# Sequence changes in a nanobody designed against 5-demethoxyubiquinone hydroxylase

The target is mitochondrial 5-demethoxyubiquinone hydroxylase from Basidiomycota.

Target sequence: MIARAKARLLLGARLPVFGRQARTQGKGVTSLASSAYSADDTAPSVEINSASTTAASTPKLGTASTPYLSAHDRLLLSQMLRVDHAGEVAANTIYEAQADVFRRLGDFQTEQLMLEMWVTEKKHLRVVTDILRQHRVTPSKLLPVWSAAGSLLGGVTALLGKEAAMACTEAVETVIGEHYDDQLDHLSSLVDQNDAGSRDTGFPHEGVDPSLPLLSSVIKEFRDDELEHLDTAVEHDAQQAPAHALLSAVVGWGCRAAIQVAGRY

Starting nanobody, numbered sequentially: EVQLVESGGGLVQPGGSLRLSCAASGFLFSAYDMSWVRQAPGKGLEWVSYIYDNGGSTNYADSVKGRFTISRDNSKNTLYLQMNSLRAEDTASYYCARIRSFTGRADVWGQGTLVTVSS

A model of the two together, with the target as the first chain:
Amino acid sequence: MIARAKARLLLGARLPVFGRQARTQGKGVTSLASSAYSADDTAPSVEINSASTTAASTPKLGTASTPYLSAHDRLLLSQMLRVDHAGEVAANTIYEAQADVFRRLGDFQTEQLMLEMWVTEKKHLRVVTDILRQHRVTPSKLLPVWSAAGSLLGGVTALLGKEAAMACTEAVETVIGEHYDDQLDHLSSLVDQNDAGSRDTGFPHEGVDPSLPLLSSVIKEFRDDELEHLDTAVEHDAQQAPAHALLSAVVGWGCRAAIQVAGRY
Amino acid sequence: EVQLVESGGGLVQPGGSLRLSCAASGFLFSAYDMSWVRQAPGKGLEWVSYIYDNGGSTNYADSVKGRFTISRDNSKNTLYLQMNSLRAEDTASYYCARIRSFTGRADVWGQGTLVTVSS
Repeated sequence: MIARAKARLLLGARLPVFGRQARTQGKGVTSLASSAYSADDTAPSVEINSASTTAASTPKLGTASTPYLSAHDRLLLSQMLRVDHAGEVAANTIYEAQADVFRRLGDFQTEQLMLEMWVTEKKHLRVVTDILRQHRVTPSKLLPVWSAAGSLLGGVTALLGKEAAMACTEAVETVIGEHYDDQLDHLSSLVDQNDAGSRDTGFPHEGVDPSLPLLSSVIKEFRDDELEHLDTAVEHDAQQAPAHALLSAVVGWGCRAAIQVAGRY
Repeated sequence: EVQLVESGGGLVQPGGSLRLSCAASGFLFSAYDMSWVRQAPGKGLEWVSYIYDNGGSTNYADSVKGRFTISRDNSKNTLYLQMNSLRAEDTASYYCARIRSFTGRADVWGQGTLVTVSS
């Protein structure tokens, strides 16, 4: 049931989130940007001293790297991608822990829901891991912490019940989705600056990084997937969780703090 | 720079029609829900209509339902409000607002366009 929006507008105020009808996706069309980066589906893993991380996969000029970005903008891009990777590691551990708890409790319908959402996050982790490699970005040094925090959050919220697990999903997807939207704004600015610089050189396509629009498309796909997960959580009674406001605040603040730390370390 | 620029306001007689446009620039338009909000002279802000980022669902305030139609063209980065059967109480400045899809929070506003419904 779509929740009726209240017509209220205040500076800094939040409009109520309208319930969403089923989102129409392009049928049978995988995002081209995701396909350009994707490899085979792999189980998530945390690598502390990653001997498997390799710079040898850095592509030549034009498709998966940003030779024409300034050093400042490359640093910002590296921080963005590091946060995205850490977030996808945590999301994988959250869903894994939740699915395990519901299985042990005999709630197989809820377990199945967790497994279905987890499939999406496995794809995200695989793709962002490839993107890190192609852009020569080192993963967060705190991946074991993000993994442990995700497992703890997922396990505890699932033990508190389906509604609490869905409220966790709602809170996490809200913060991560807003973060992806912020990244899209930054990427739009970078694409505009990169294109304007190309016209100044007088040579079409010289000085243009085609990987930036591709990355923007990948982040858009991830963001759309997170919005679908948010809608799913709301449809499965996330907002009926006991102490929903407190749970949402704690999870939301935790995620925001983690985002700030993950970009640095 | 993120910008929203409204246009299409003006003077119209009661029962008339008007189409407002909102041109968006500086951001990925298809990643945001959009809304129309109005402010009558000397009054507070009133939400008018809402549209999802993909155009898949729309909502309207009860005061305009059946008379106003919100739409968007993501290929042209433009939001529209078709206003039919206009009444004197529809006289207001109309603003388009960018809405963060995950929270419902309005974070960018246009400067507004004035609609006057008067004989």

All structures and binding outcomes are computed, and none is measured.

## 1. Position 104

The binder changes from G to L at position 104 in CDR3, where glycine forms a backbone hydrogen bond with target L15. The variant's predicted grip is no tighter or looser than before, so the starting design remains the parent sequence. L104 rests against target R20, perhaps offsetting the lost bond.

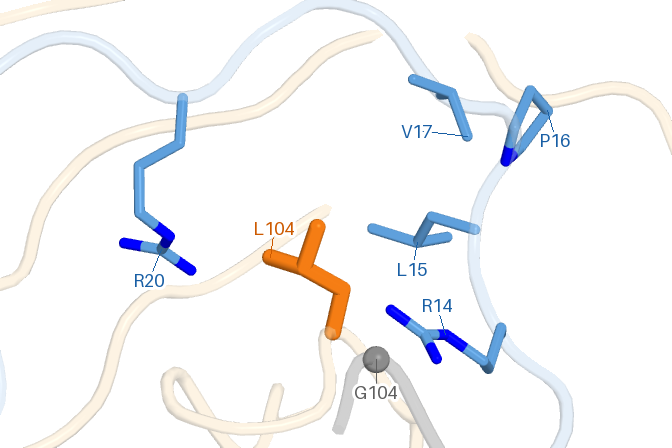
G (gray) to L (orange) at position 104, with target R14, L15 and R20 (blue). Throughout, dashed lines are the polar contacts of just the one model drawn; the text follows the consensus of the predictions, so the two can differ.

## 2. Position 27

The change is F to R at position 27 in CDR1, where phenylalanine grazes target D185 and S188. The variant is modelled as neither stronger nor weaker and is set aside. R27 touches target V191 and forms salt bridges with D192 and D195, which may only repay the cost of displacing water.

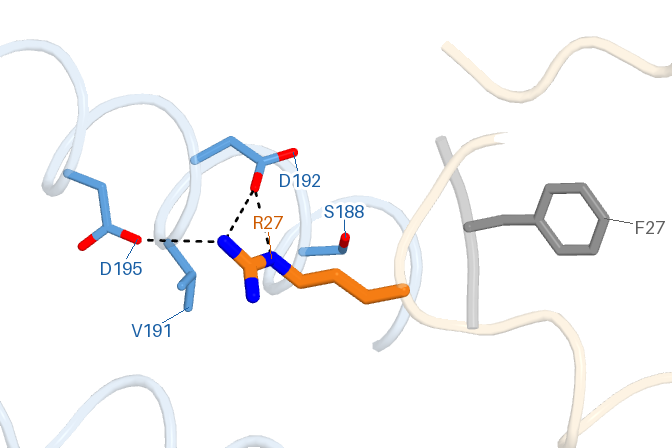
F to R at position 27, with the old binder overlaid on the new pose, near target V191, D192 and D195.

## 3. Positions 31 and 101

This variant combines A to L at position 31 (CDR1) with S to L at position 101 (CDR3). Both original residues hydrogen-bond to target R223, and they touch target K220 and L227, respectively. It is predicted to underperform the parent sequence severely and is dropped. No reliable pose emerges; either leucine may be too bulky.

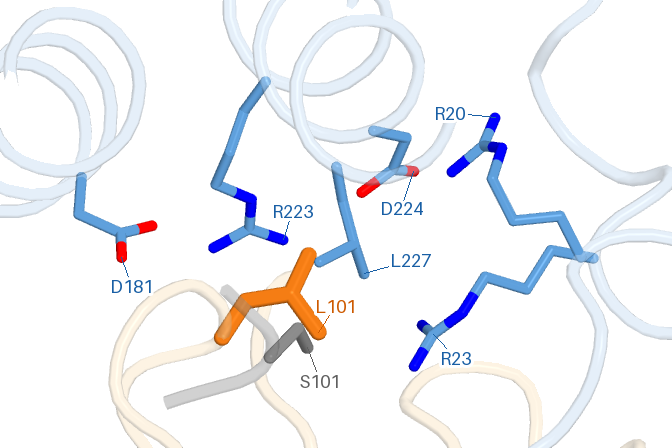
S to L at position 101, with target R223 and L227.

## 4. Position 104

G to K at position 104 replaces the glycine whose backbone bonds to target L15. Predicted binding gets neither stronger nor weaker, and the parent sequence stands. K104 loses that bond and approaches the like charge of target R20, suggesting a tolerant position.

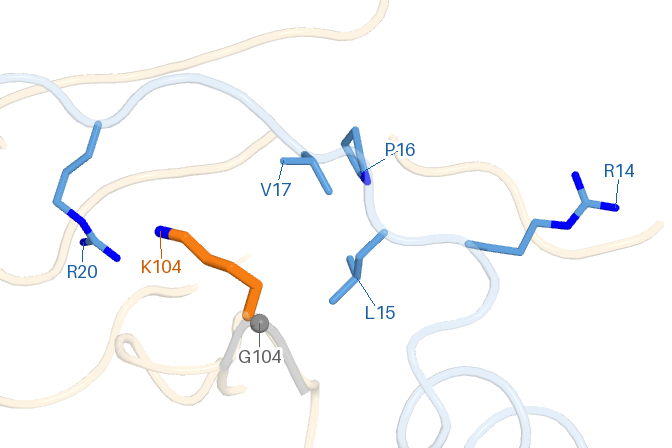
G to K at position 104, with target L15 and R20.

## 5. Position 53

D to S at position 53 (CDR2) replaces an aspartate that forms salt bridges with target R23 and R223 and lies near D224. The binder is expected to grip more tightly and becomes the parent sequence. S53 only brushes target R223, while binder Y32 gains contact with target D181. Relieving repulsion from D224 may outweigh the lost bridges.

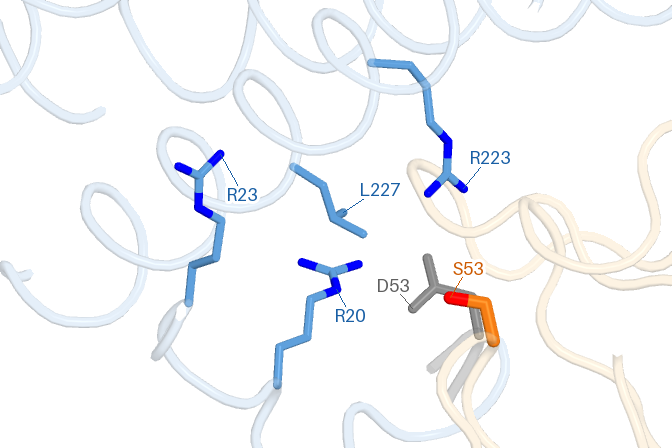
D to S at position 53, with target R23 and R223.

## 6. Positions 101 and 104

S to A at position 101 accompanies G to L at position 104. The serine bonds to target R223 and touches L227; the glycine now skims target R14 and L15. The predicted grip is tighter, and both changes carry forward.

A101 still touches target L227 and adds a backbone hydrogen bond to R20. L104 meets target L15, and binder R100 gains a salt bridge with target D181. Better nonpolar packing may help, but neither change is tested alone on this parent sequence.

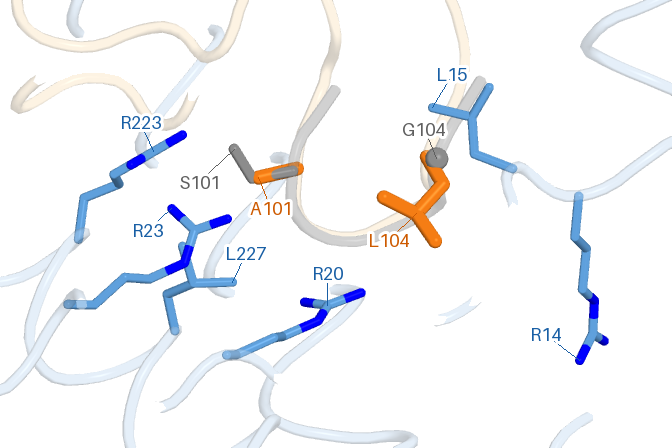
S to A at position 101 and G to L at position 104, with target L15, R20 and L227.

## 7. Positions 103 and 106

Within CDR3, T to Y at position 103 joins A to V at position 106. The threonine hydrogen-bonds to target E178; the alanine has no consistent contact. The variant is computed to be the weaker binder and is discarded. Y103 lies against target T174 and E178 and bonds to R256, while V106 touches target A7. These gains may not compensate for the lost E178 bond, though either change could be responsible.

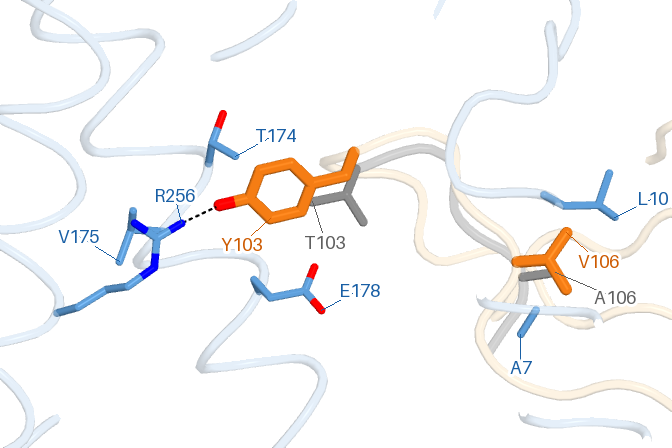
T to Y at position 103 and A to V at position 106, with target A7, E178 and R256.

## 8. Positions 31 and 33

CDR1 receives A to S at position 31 and D to W at position 33. The alanine contacts target K220 and R223; the aspartate pairs with target R23. In prediction, the binder falls far short of the parent sequence, which is retained. The pose is uncertain, so lost charge pairing, tryptophan's bulk and serine's polarity all remain possible causes.

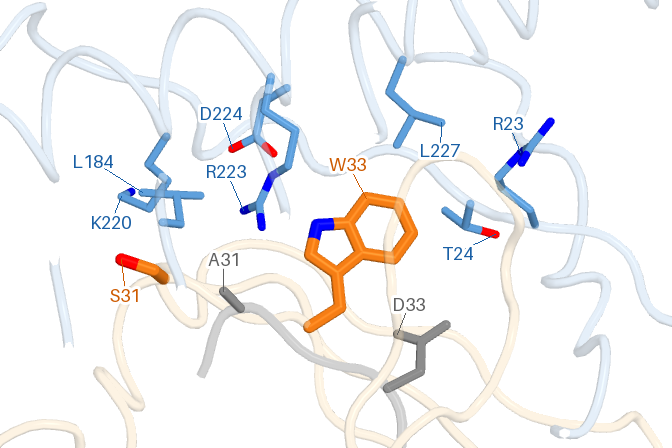
A to S at position 31 and D to W at position 33, with target R23, K220 and R223.

## 9. Positions 27 and 56

F to S at position 27 comes with G to D at position 56 (CDR2). The phenylalanine lightly touches target D185 and S188; the glycine has no stable partner. The expected effect is weaker binding, and neither change is kept. S27 grazes target S188, and D56 grazes target T24. The binder shifts, and its R100 and F102 lose contact with target D181, which may explain the decline.

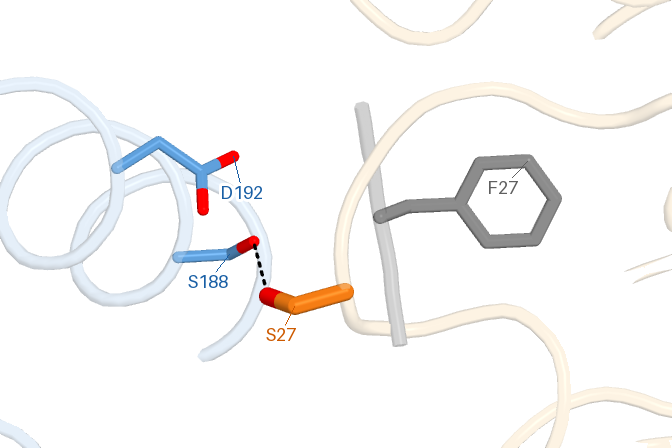
F to S at position 27, with the old binder overlaid on the new pose, near target S188 and D192.

## 10. Position 102

F to S at position 102 (CDR3) replaces a ring lying between two helical stretches of the target, against E173, T174, G177, D181, R223, E226, L227 and L230. The binder is predicted to grip far more loosely, so F102 stays. In a shifted pose, S102 hydrogen-bonds to target R20 and D181 but no longer reaches the L227 helix. Polar bonds apparently cannot replace the ring's packing.

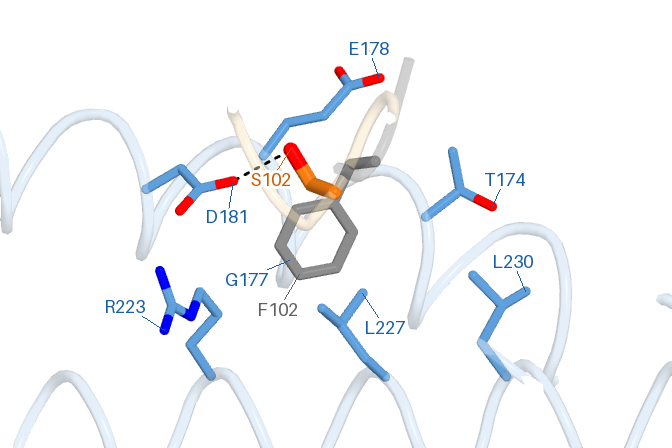
F to S at position 102, with target G177, D181 and L227.

## 11. Positions 100 and 102

R to G at position 100 (CDR3) is paired with F to M at position 102. The arginine forms salt bridges with target E178, D181 and D182; the phenylalanine spans the two helices. The computed grip is far looser, and the variant is dropped. No dependable pose is found. Lost charge pairing, a more flexible loop or the missing ring could each contribute.

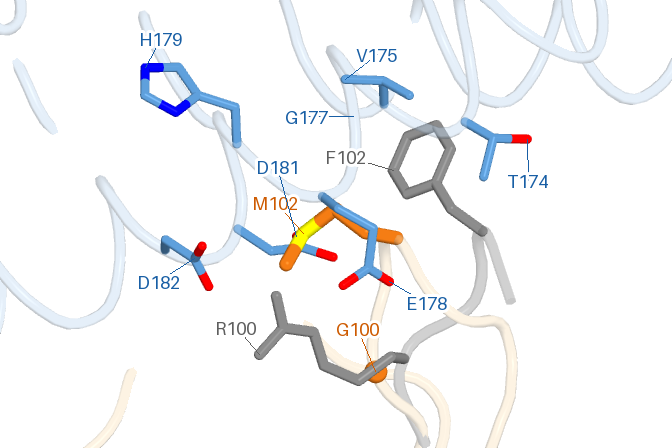
R to G at position 100 and F to M at position 102, overlaid on the earlier pose, with target E178, D181 and D182.

## 12. Position 32

Y to F at position 32 (CDR1) replaces a tyrosine that hydrogen-bonds to target D185 and the D181 backbone. The variant is modelled as much the stronger binder and becomes the parent sequence. F32 rests on target D181, and binder R105 gains a salt bridge with target E178, although some other CDR3 contacts lapse. Burying the hydroxyl may have cost more than its bonds returned.

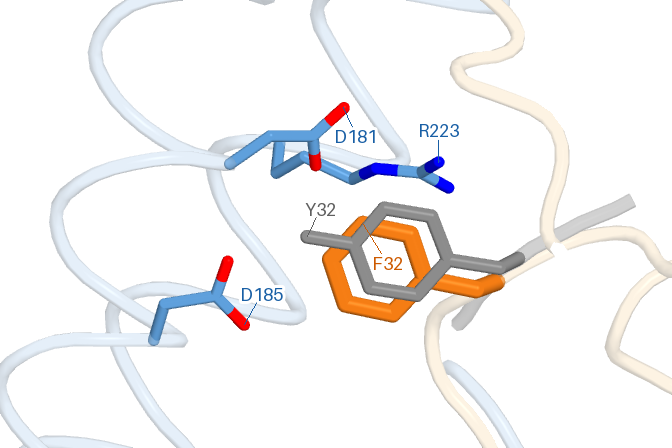
Y to F at position 32, with target D181 and D185.

## 13. Positions 98 and 101

R to S at position 98 (CDR3) accompanies A to S at position 101. The arginine pairs with target D185; the alanine touches target L227. The binder is predicted to underperform the parent sequence by far and is discarded. S101 hydrogen-bonds to target R20 and R223, but S98 finds no lasting partner, and binder R100 trades target D181 for D185. A disrupted charge network is plausible, although the changes are not separated.

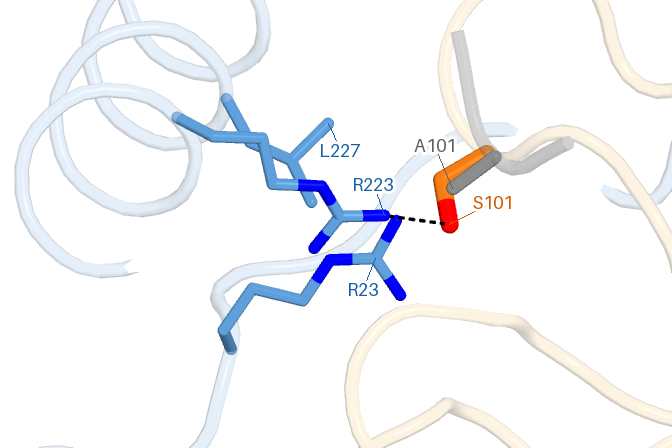
A to S at position 101, with target R223 and L227.

## 14. Position 30

The change is S to Q at position 30 (CDR1), where serine just reaches target K220. The binder is expected to grip about as tightly as the parent sequence, which stands. Q30 lies more fully against K220, a contact that apparently adds little.

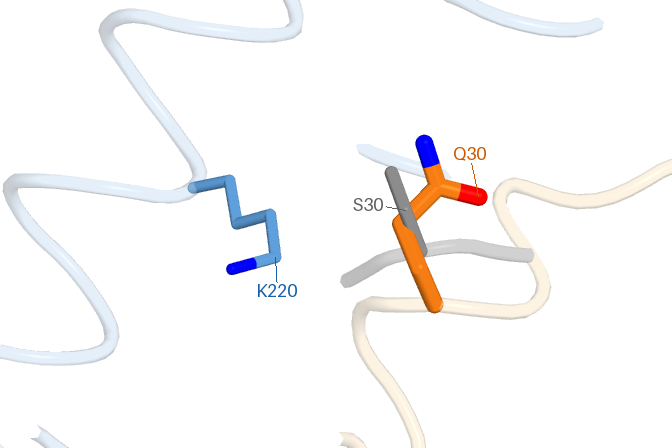
S to Q at position 30, with target K220.

## Final design and target preferences

The best design is variant 12, predicted to bind far better than the start, with a confidently modelled interface. It carries Y to F at position 32, D to S at position 53, S to A at position 101 and G to L at position 104.

Final sequence: EVQLVESGGGLVQPGGSLRLSCAASGFLFSAFDMSWVRQAPGKGLEWVSYIYSNGGSTNYADSVKGRFTISRDNSKNTLYLQMNSLRAEDTASYYCARIRAFTLRADVWGQGTLVTVSS

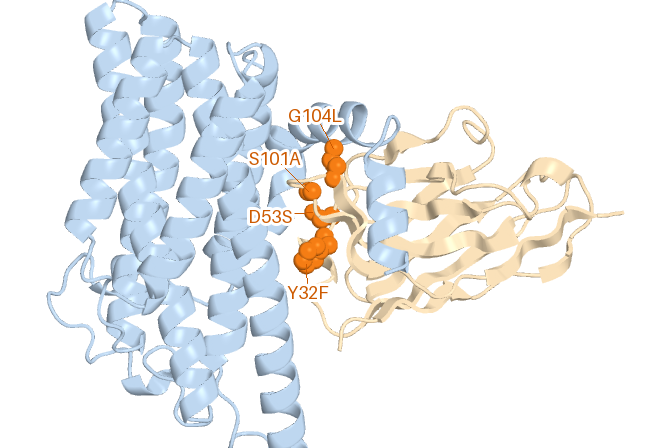
The final complex, with the target pale blue, the binder pale orange and changed side chains as orange spheres.

The predictions favor an aromatic ring at binder position 102, wedged between target helices. They also favor arginines at 98 and 100 and threonine at 103 facing the acidic patch of target E178, D181, D182 and D185, though this evidence comes from paired changes. Binder W47 and Y50, never varied, cover target F18.

On the binder, phenylalanine is preferred to tyrosine at 32, and neutral serine to aspartate at 53. Paired changes suggest keeping alanines at 31 and 101 and aspartate at 33, while 104 tolerates varied side chains. The predictions discourage adding bulk at 31, 33 or 101, removing the arginines at 98 and 100, and trading the ring at 102 for extra hydrogen bonds.